# Side-chain substitutions in a nanobody directed at a SnoaL-like protein

An arginine on one of the target's helices marked the binding site, in a mixed surface of aspartates and aromatic rings. The target was a SnoaL-like domain-containing protein, and the binder was a nanobody (VHH). All structures and binding outcomes here came from prediction, and none was measured.

Target sequence: MSPFDGVSPEQFIADFMTSFTDEIVRGEEDPGPIVDRYYTPDMIQIADGVRIDRDKLIAHIRPVRKNLTHYRLEVHEALASGNRIAARFTLHGQMRKKAVATEVHFFGELAADGRMSRAHQLTRALPTGQGGQGGQPAPGKEEA

Starting nanobody: EVQLVESGGGLVQAGGSLRLSCVASGITSKYSILAWYRQPPGNERDWVATIRGRYTYYADSVKGRFTVSRDNAKNTLYLQMNSLEPEDTATYYCWDYSNKIWGQGTLVTVSS

The predicted pose of the binder on its target:
Amino acid sequence: MSPFDGVSPEQFIADFMTSFTDEIVRGEEDPGPIVDRYYTPDMIQIADGVRIDRDKLIAHIRPVRKNLTHYRLEVHEALASGNRIAARFTLHGQMRKKAVATEVHFFGELAADGRMSRAHQLTRALPTGQGGQGGQPAPGKEEA
Amino acid sequence: EVQLVESGGGLVQAGGSLRLSCVASGITSKYSILAWYRQPPGNERDWVATIRGRYTYYADSVKGRFTVSRDNAKNTLYLQMNSLEPEDTATYYCWDYSNKIWGQGTLVTVSS
Repeated sequence: MSPFDGVSPEQFIADFMTSFTDEIVRGEEDPGPIVDRYYTPDMIQIADGVRIDRDKLIAHIRPVRKNLTHYRLEVHEALASGNRIAARFTLHGQMRKKAVATEVHFFGELAADGRMSRAHQLTRALPTGQGGQGGQPAPGKEEA
Repeated sequence: EVQLVESGGGLVQAGGSLRLSCVASGITSKYSILAWYRQPPGNERDWVATIRGRYTYYADSVKGRFTVSRDNAKNTLYLQMNSLEPEDTATYYCWDYSNKIWGQGTLVTVSS
């Protein structure tokens, strides 16, 4: 039985990631409280082989807030079992005037209170139009 | 600056119902994650329920008996407690994950 009964896994991941990205990009609040609403204090994310704890996630949020505009999240598929969720989604947007699209393969574990405690993700940059500046968001953290 | 004030506690017989309220002042974020905790006499605070947006989460011991909800226009968090048992006796606190503040608590006593 899915812990997300009444809401599809696709809708849950869309709500979670969109809400988190909105707070990062559109808000002016300090990143710490934002992270604490979505992740447990002892969170660990492995993103493209890089271990990211709470402090590192907070540090990565600041460049995203500064540079990401016109973003859209497109969820392709998701599955859930117990407190775990897996999803494939693409973040479309613009970083420093350059169009970016990053496909994310995501595995997450939720704490009982609905915050993310563990995550693993792999990312793949997708072909986009060319801007004046190159660069992708930090590996494995693009959608956060 | 930010305060949480619980109310609605009291003495109730086993099998009864009670509704707790937590009014927040000085904060209003649609992204706020709010929770109820409880502290039985002589014990640590235990998590009871959490709400984020439309998503609610419950400790196994209260699932099916308690319902958390919120009214964002009134900045109020609710806990509807049904089928109360003596083991539910505790001081109930609301918690704001963003501001990391507790309310003062409201005592619930469930008698046999």

Numbering runs sequentially along each chain, without an antibody scheme. Residues belong to the nanobody unless assigned to the target. Each step was compared with the working design, the best obtained up to that point.

## Step 1: Y57R

Y57R was predicted to give a much weaker binder and was discarded. In CDR2, Y57 had rested against target D113 and G114. The variant could not be placed reliably, suggesting that a flexible cation was a poor substitute for the ring despite the nearby aspartate.

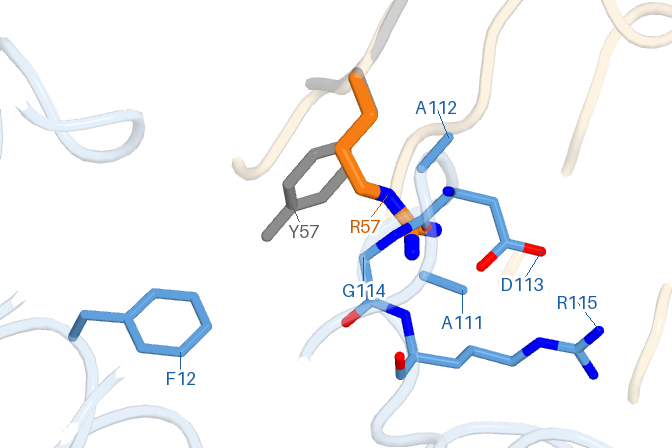
Y57R overlaid on the earlier pose near target D113 and G114, with the old side chain gray, the new one orange and target residues blue. Only one of the repeated predictions is pictured each time, with dashes for its possible hydrogen bonds; the text counts only contacts that most of the models share.

## Step 2: R52L

The predicted grip of the R52L variant loosened, and arginine was kept. R52, in CDR2, had lain against target F16 and hydrogen-bonded to the target G114 backbone. Leucine cannot make that bond, which may explain why no dependable pose emerged.

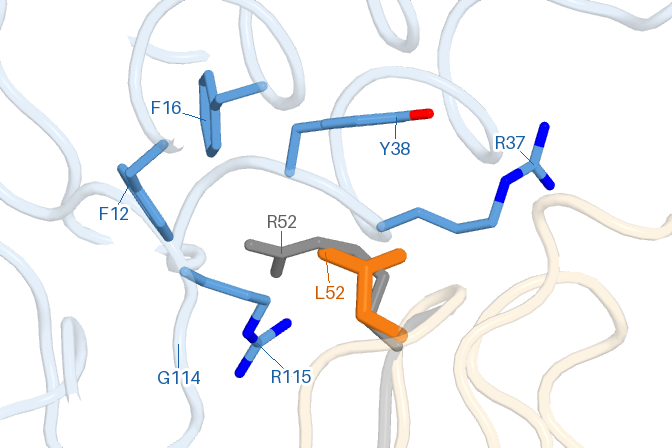
R52L near target F16 and G114.

## Step 3: S98K

S98K made the nanobody bind far worse in the model and was rejected. S98, in CDR3, had touched and hydrogen-bonded to target R37. The variant's position was uncertain, but lysine probably fitted poorly in a serine's space, with like charges perhaps adding to the cost.

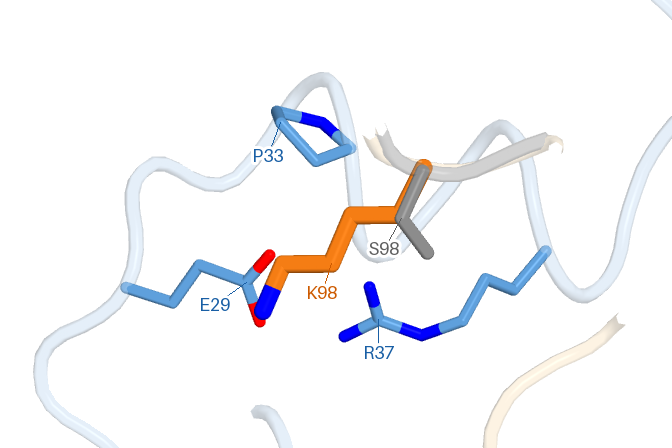
S98K overlaid on the earlier pose near target P33 and R37.

## Step 4: Y55V

With Y55V, computed binding went down, so tyrosine stayed. This CDR2 residue had covered target V7, F12 and D15 and hydrogen-bonded to the aspartate. Valine, which yielded no settled complex, presumably lacked both the reach and the hydroxyl for this partly hydrophobic patch.

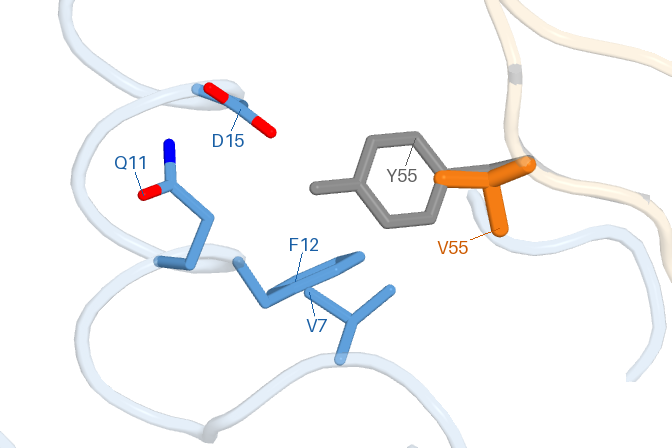
Y55V overlaid on the earlier pose near target V7, F12 and D15.

## Step 5: Y31D, R54N and Y55K

Together, Y31D, R54N and Y55K severely hurt predicted binding and were dropped. Y31, in CDR1, had contacted target S19 and E23, while R54, in CDR2, had formed a salt bridge with target D15. The set removed that charge along with the rings at 31 and 55. No reliable pose remained, and the blame could not be apportioned.

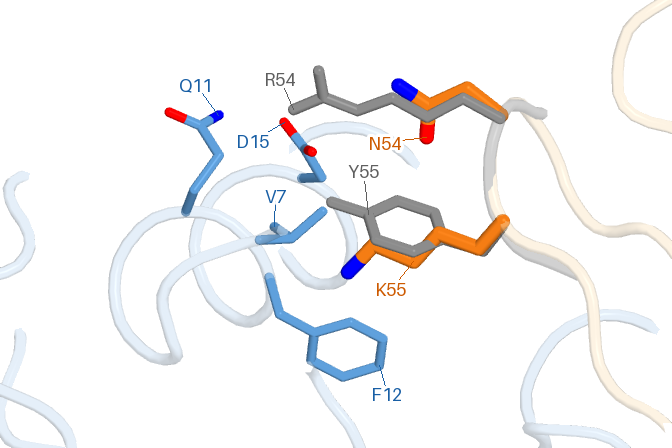
Y55K and R54N overlaid on the earlier pose near target F12 and D15.

## Step 6: Y31T

Following Y31T, the target was expected to be bound worse, and the working design stood. The complex was poorly defined. Threonine may have been too short to reach target S19 and E23 as tyrosine had.

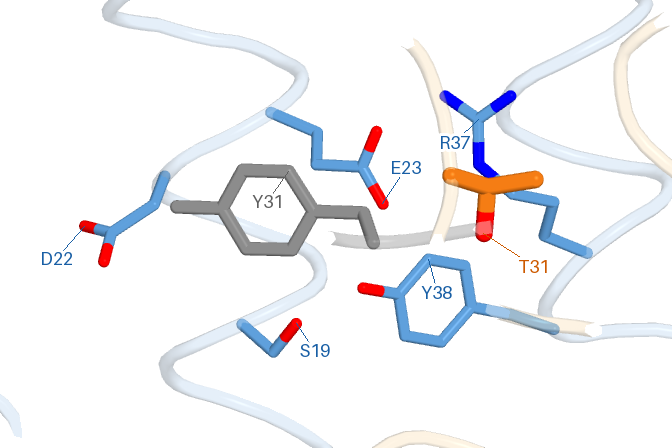
Y31T overlaid on the earlier pose near target S19 and E23.

## Step 7: R54Y

R54Y was modelled as a far weaker binder and was set aside. Its docking was uncertain, but neutral tyrosine could not have preserved the salt bridge to target D15, pointing to a need for positive charge here.

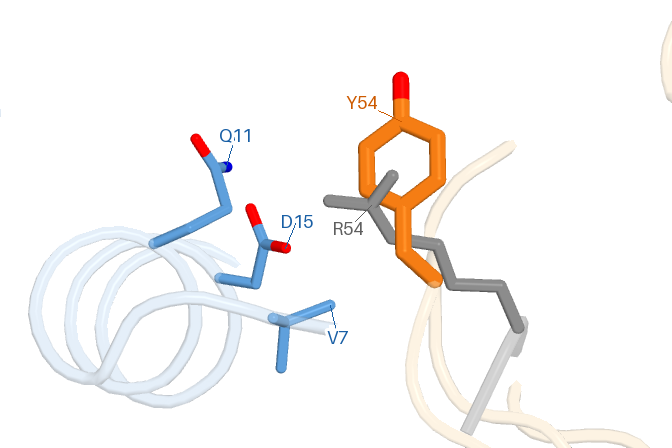
R54Y near target Q11 and D15.

## Step 8: Y31G and Y57F

The computed grip loosened with Y31G and Y57F, and the pair was not retained. Glycine removed the side chain that had met target S19 and E23, whereas phenylalanine kept a ring for target D113 and G114. No trustworthy pose resulted, and the two effects were inseparable.

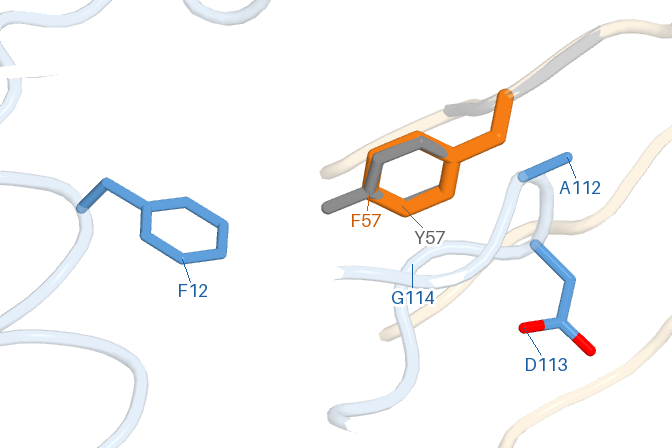
Y57F overlaid on the earlier pose near target F12, D113 and G114.

## Step 9: I33V, R52S and Y55F

I33V, R52S and Y55F made predicted binding much worse and were discarded. I33, in CDR1, had leaned on target R37 and R115. Besides shortening it, the set removed the groups that bonded R52 to target G114 and Y55 to target D15. Any of these losses could have left the complex unresolved.

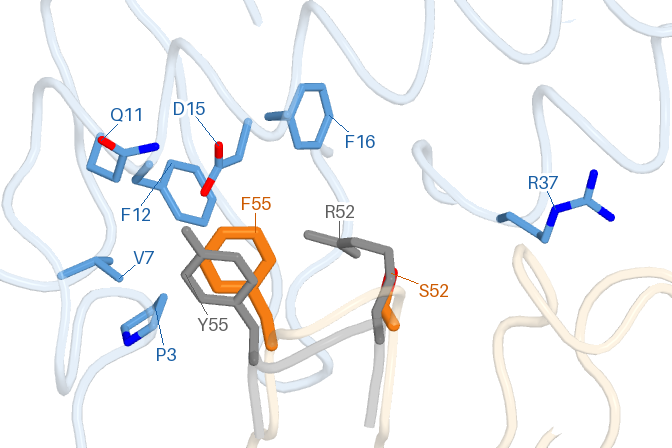
Y55F and R52S near target F12, D15 and F16.

## Step 10: I33A, Y57F and Y58M

With I33A, Y57F and Y58M, predicted binding rose sharply, and the variant became the working design. A33 kept contact with target R37 but lost target R115. F57 still met target D113 and G114 and added target F12, a suitable partner for a nonpolar ring. Position 58, in CDR2, made no lasting contact before or after.

Elsewhere, the Y31 backbone gained a hydrogen bond to target R37, and R52 reached target Y38. The smaller alanine may have allowed closer seating, although no substitution was tested alone.

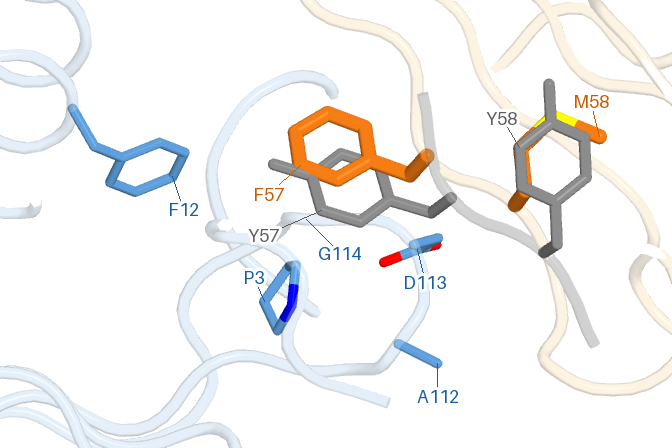
Y57F and Y58M with target F12, D113 and G114.

## Step 11: K30R and F57Y

K30R with F57Y greatly hurt modelled binding and was rejected. K30, in CDR1, had made no persistent contact, and the variant had no convincing pose. The restored hydroxyl may have suited target F12 poorly, but an effect of R30 could not be excluded.

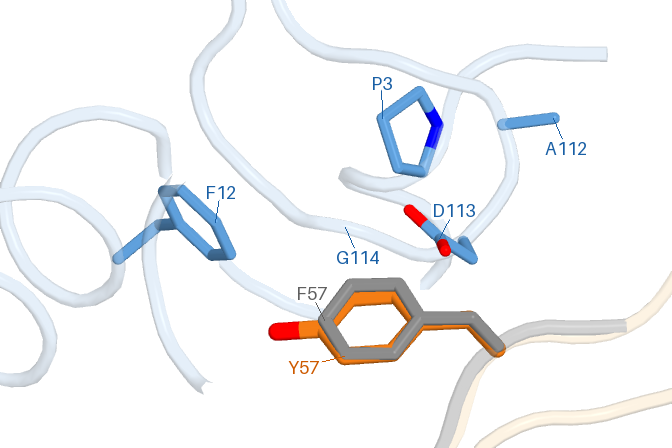
F57Y overlaid on the earlier pose near target P3, F12 and D113.

## Step 12: F57S, Y97E and S98W

After F57S, Y97E and S98W, the target was expected to be bound far worse, and none was kept. The nanobody adopted a different pose, with S57 against target E23. In CDR3, Y97 had hydrogen-bonded to target D113 and touched target R115, and S98 had bonded to target R37. Neither replacement held a stable contact.

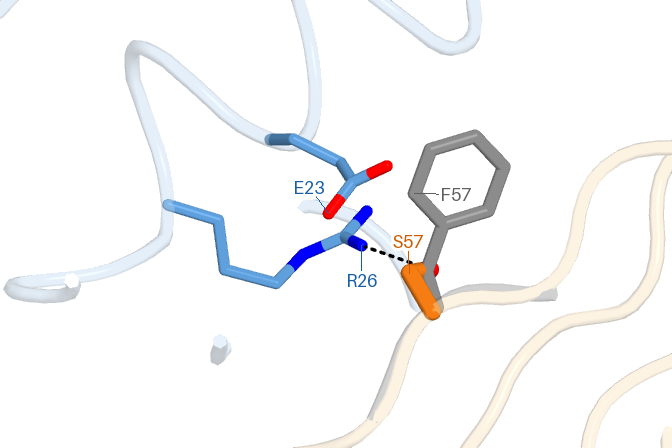
F57S near target E23 and R26, with the old binder overlaid on the new pose.

## Step 13: S98N

S98N was a much weaker predicted binder, so serine remained. Asparagine still hydrogen-bonded to target R37, and both it and Y97 now pressed against that residue. However, target R37 lost its contact with A33 and its bond to the Y31 backbone, and R52 left target F16. Even modest extra bulk apparently disturbed the surrounding fit.

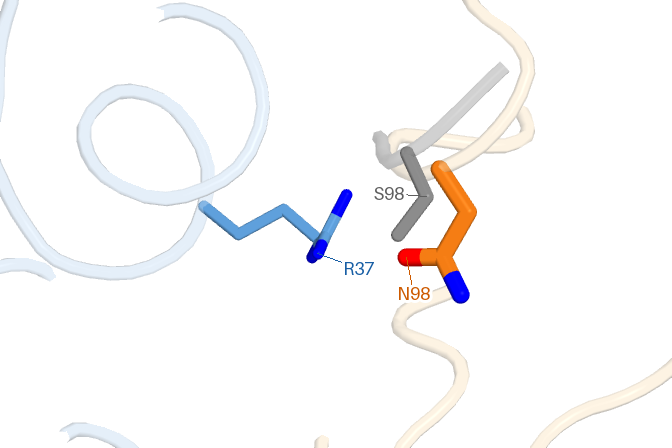
S98N beside target R37, with the old binder overlaid on the new pose.

## Step 14: Y31R and R54K

The modelled grip tightened with Y31R and R54K, and both entered the working design. R31 retained the contact with target E23 and the backbone bond to target R37, and added a salt bridge to target D22. K54 preserved the bridge to target D15. The new charge pair was a plausible source of the gain, though it was not isolated.

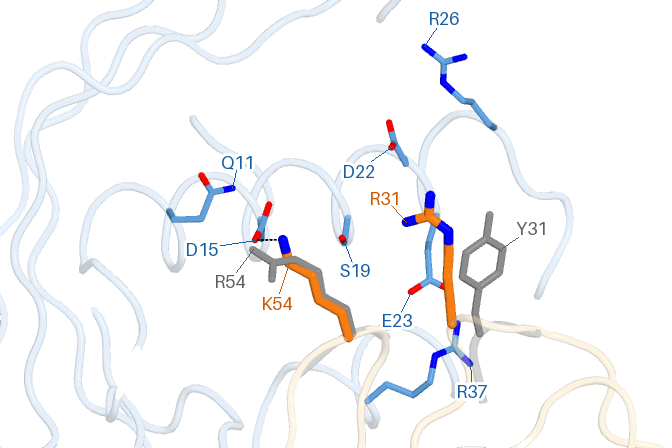
Y31R and R54K near target D15, D22, E23 and R37.

## Step 15: R52A, Y55R and S98W

R52A, Y55R and S98W made computed binding far worse and were abandoned. By then, R52 contacted target F16 and Y38 and bonded to the backbones of target R37 and G114, a role alanine could not fill. The set also removed the ring at 55 and put a bulky one where S98 had met target P33 and R37. No credible pose distinguished these effects.

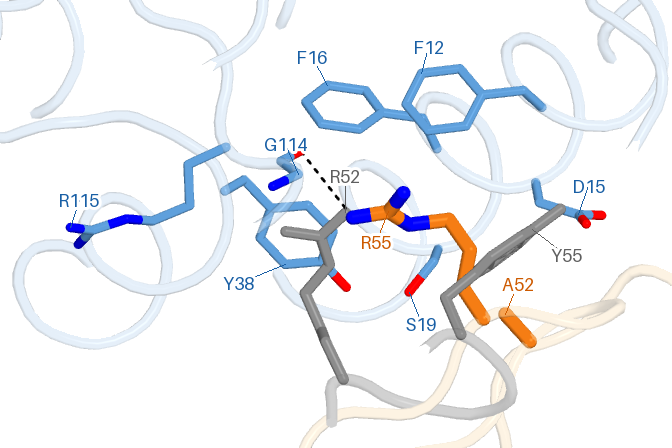
Y55R and R52A near target F12, D15, F16 and Y38.

## Step 16: S29V

With S29V, predicted binding went up, and valine joined the working design. Neither residue at this CDR1 position steadily touched the target. S98 gained a hydrogen bond to the target P33 backbone, while R31 lost contact with target E23. An indirect effect on loop shape was possible, but the contacts did not establish the cause.

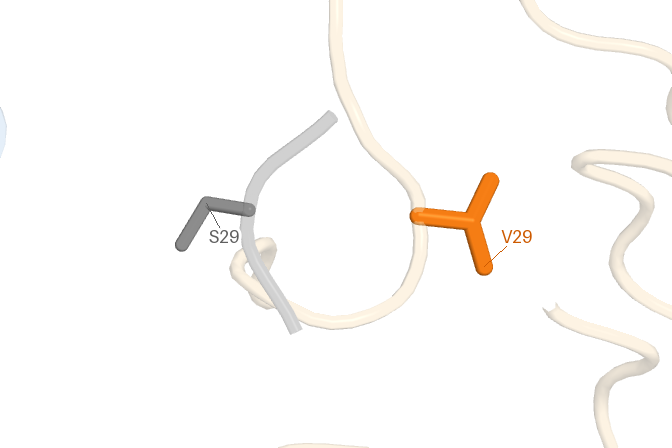
S29V with the old binder overlaid on the new pose and no target residue close enough to draw.

## Step 17: T50K and F57M

T50K and F57M hurt expected binding badly and were not adopted. T50, in CDR2, had only grazed target D113, while F57 had nestled against target P3, F12, D113 and G114. The pose became uncertain, perhaps through crowding by lysine, loss of the flat ring, or both.

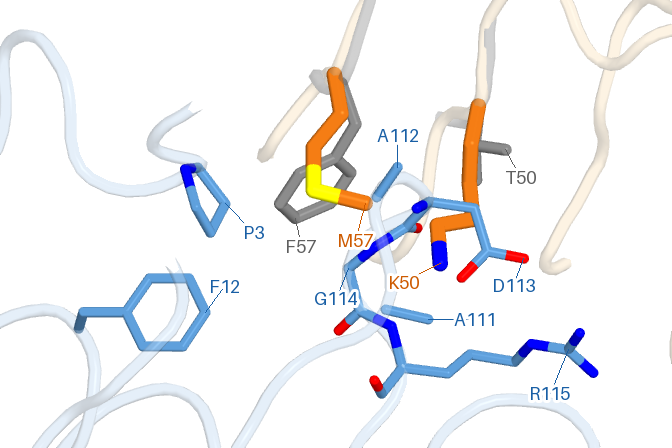
F57M and T50K overlaid on the earlier pose near target P3, F12 and D113.

## Step 18: R52L, K54N and S98E

Following R52L, K54N and S98E, the target was predicted to be bound far worse, and the working design was unchanged. The set removed the groups through which R52 bonded to the target backbone and K54 paired with target D15, and enlarged the serine beside target P33 and R37. No well-defined complex supported any compensating glutamate–arginine pair.

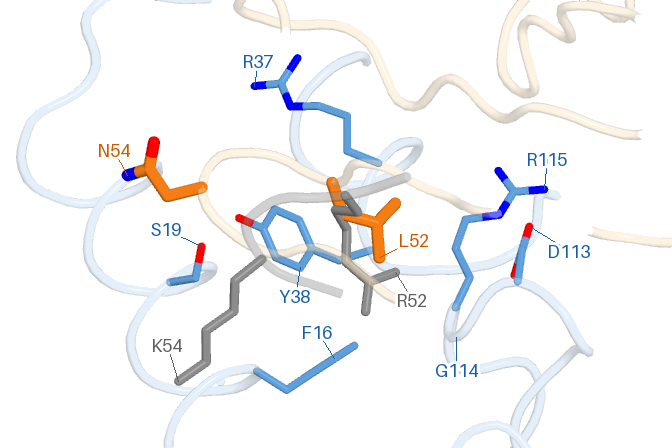
R52L and K54N near target F16, Y38 and G114.

## The resulting design and the target's preferences

The best design, from step 16, carried S29V, Y31R, I33A, R54K, Y57F and Y58M. It was predicted to bind far better than the starting nanobody, with a confidently modelled interface.

Final nanobody: EVQLVESGGGLVQAGGSLRLSCVASGITVKRSALAWYRQPPGNERDWVATIRGKYTFMADSVKGRFTVSRDNAKNTLYLQMNSLEPEDTATYYCWDYSNKIWGQGTLVTVSS

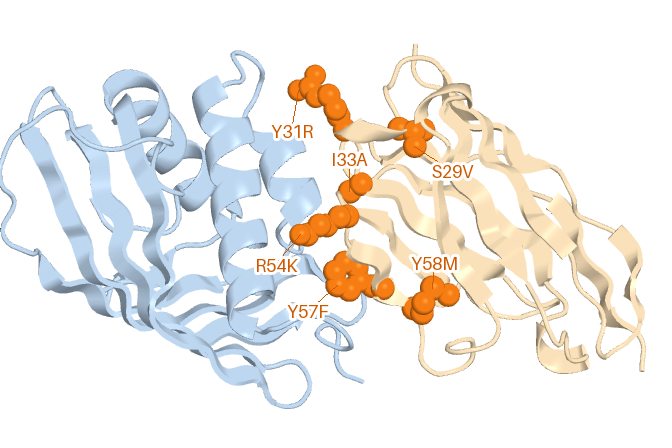
The final complex, with the target pale blue, the binder pale orange and side chains differing from the start as orange spheres.

In CDR2, the predictions favored arginine at 52, which lay against target F16 and Y38 while bonding to the target backbone. They favored a cation at 54 and tyrosine at 55 around target D15, and phenylalanine at 57 beside target P3 and F12. Near target R37, serine was preferred at 98, and alanine at 33 belonged to the most beneficial set. Valine at 29 helped without direct contact. Arginine at 31 accompanied a gain, although it was not among the final model's main contacts.

Other contacts were not tested individually. Y97 engaged target D113 and R115, and framework W47 met target M1, A112 and D113. Framework D60 touched target M1, and K63 paired with target D5. K100, in CDR3, paired with target D36 despite lying near the like-charged target R54.

The predictions argued against shortening the side chain at 31, replacing R52, neutralizing 54, removing the rings at 55 or 57, and enlarging 98.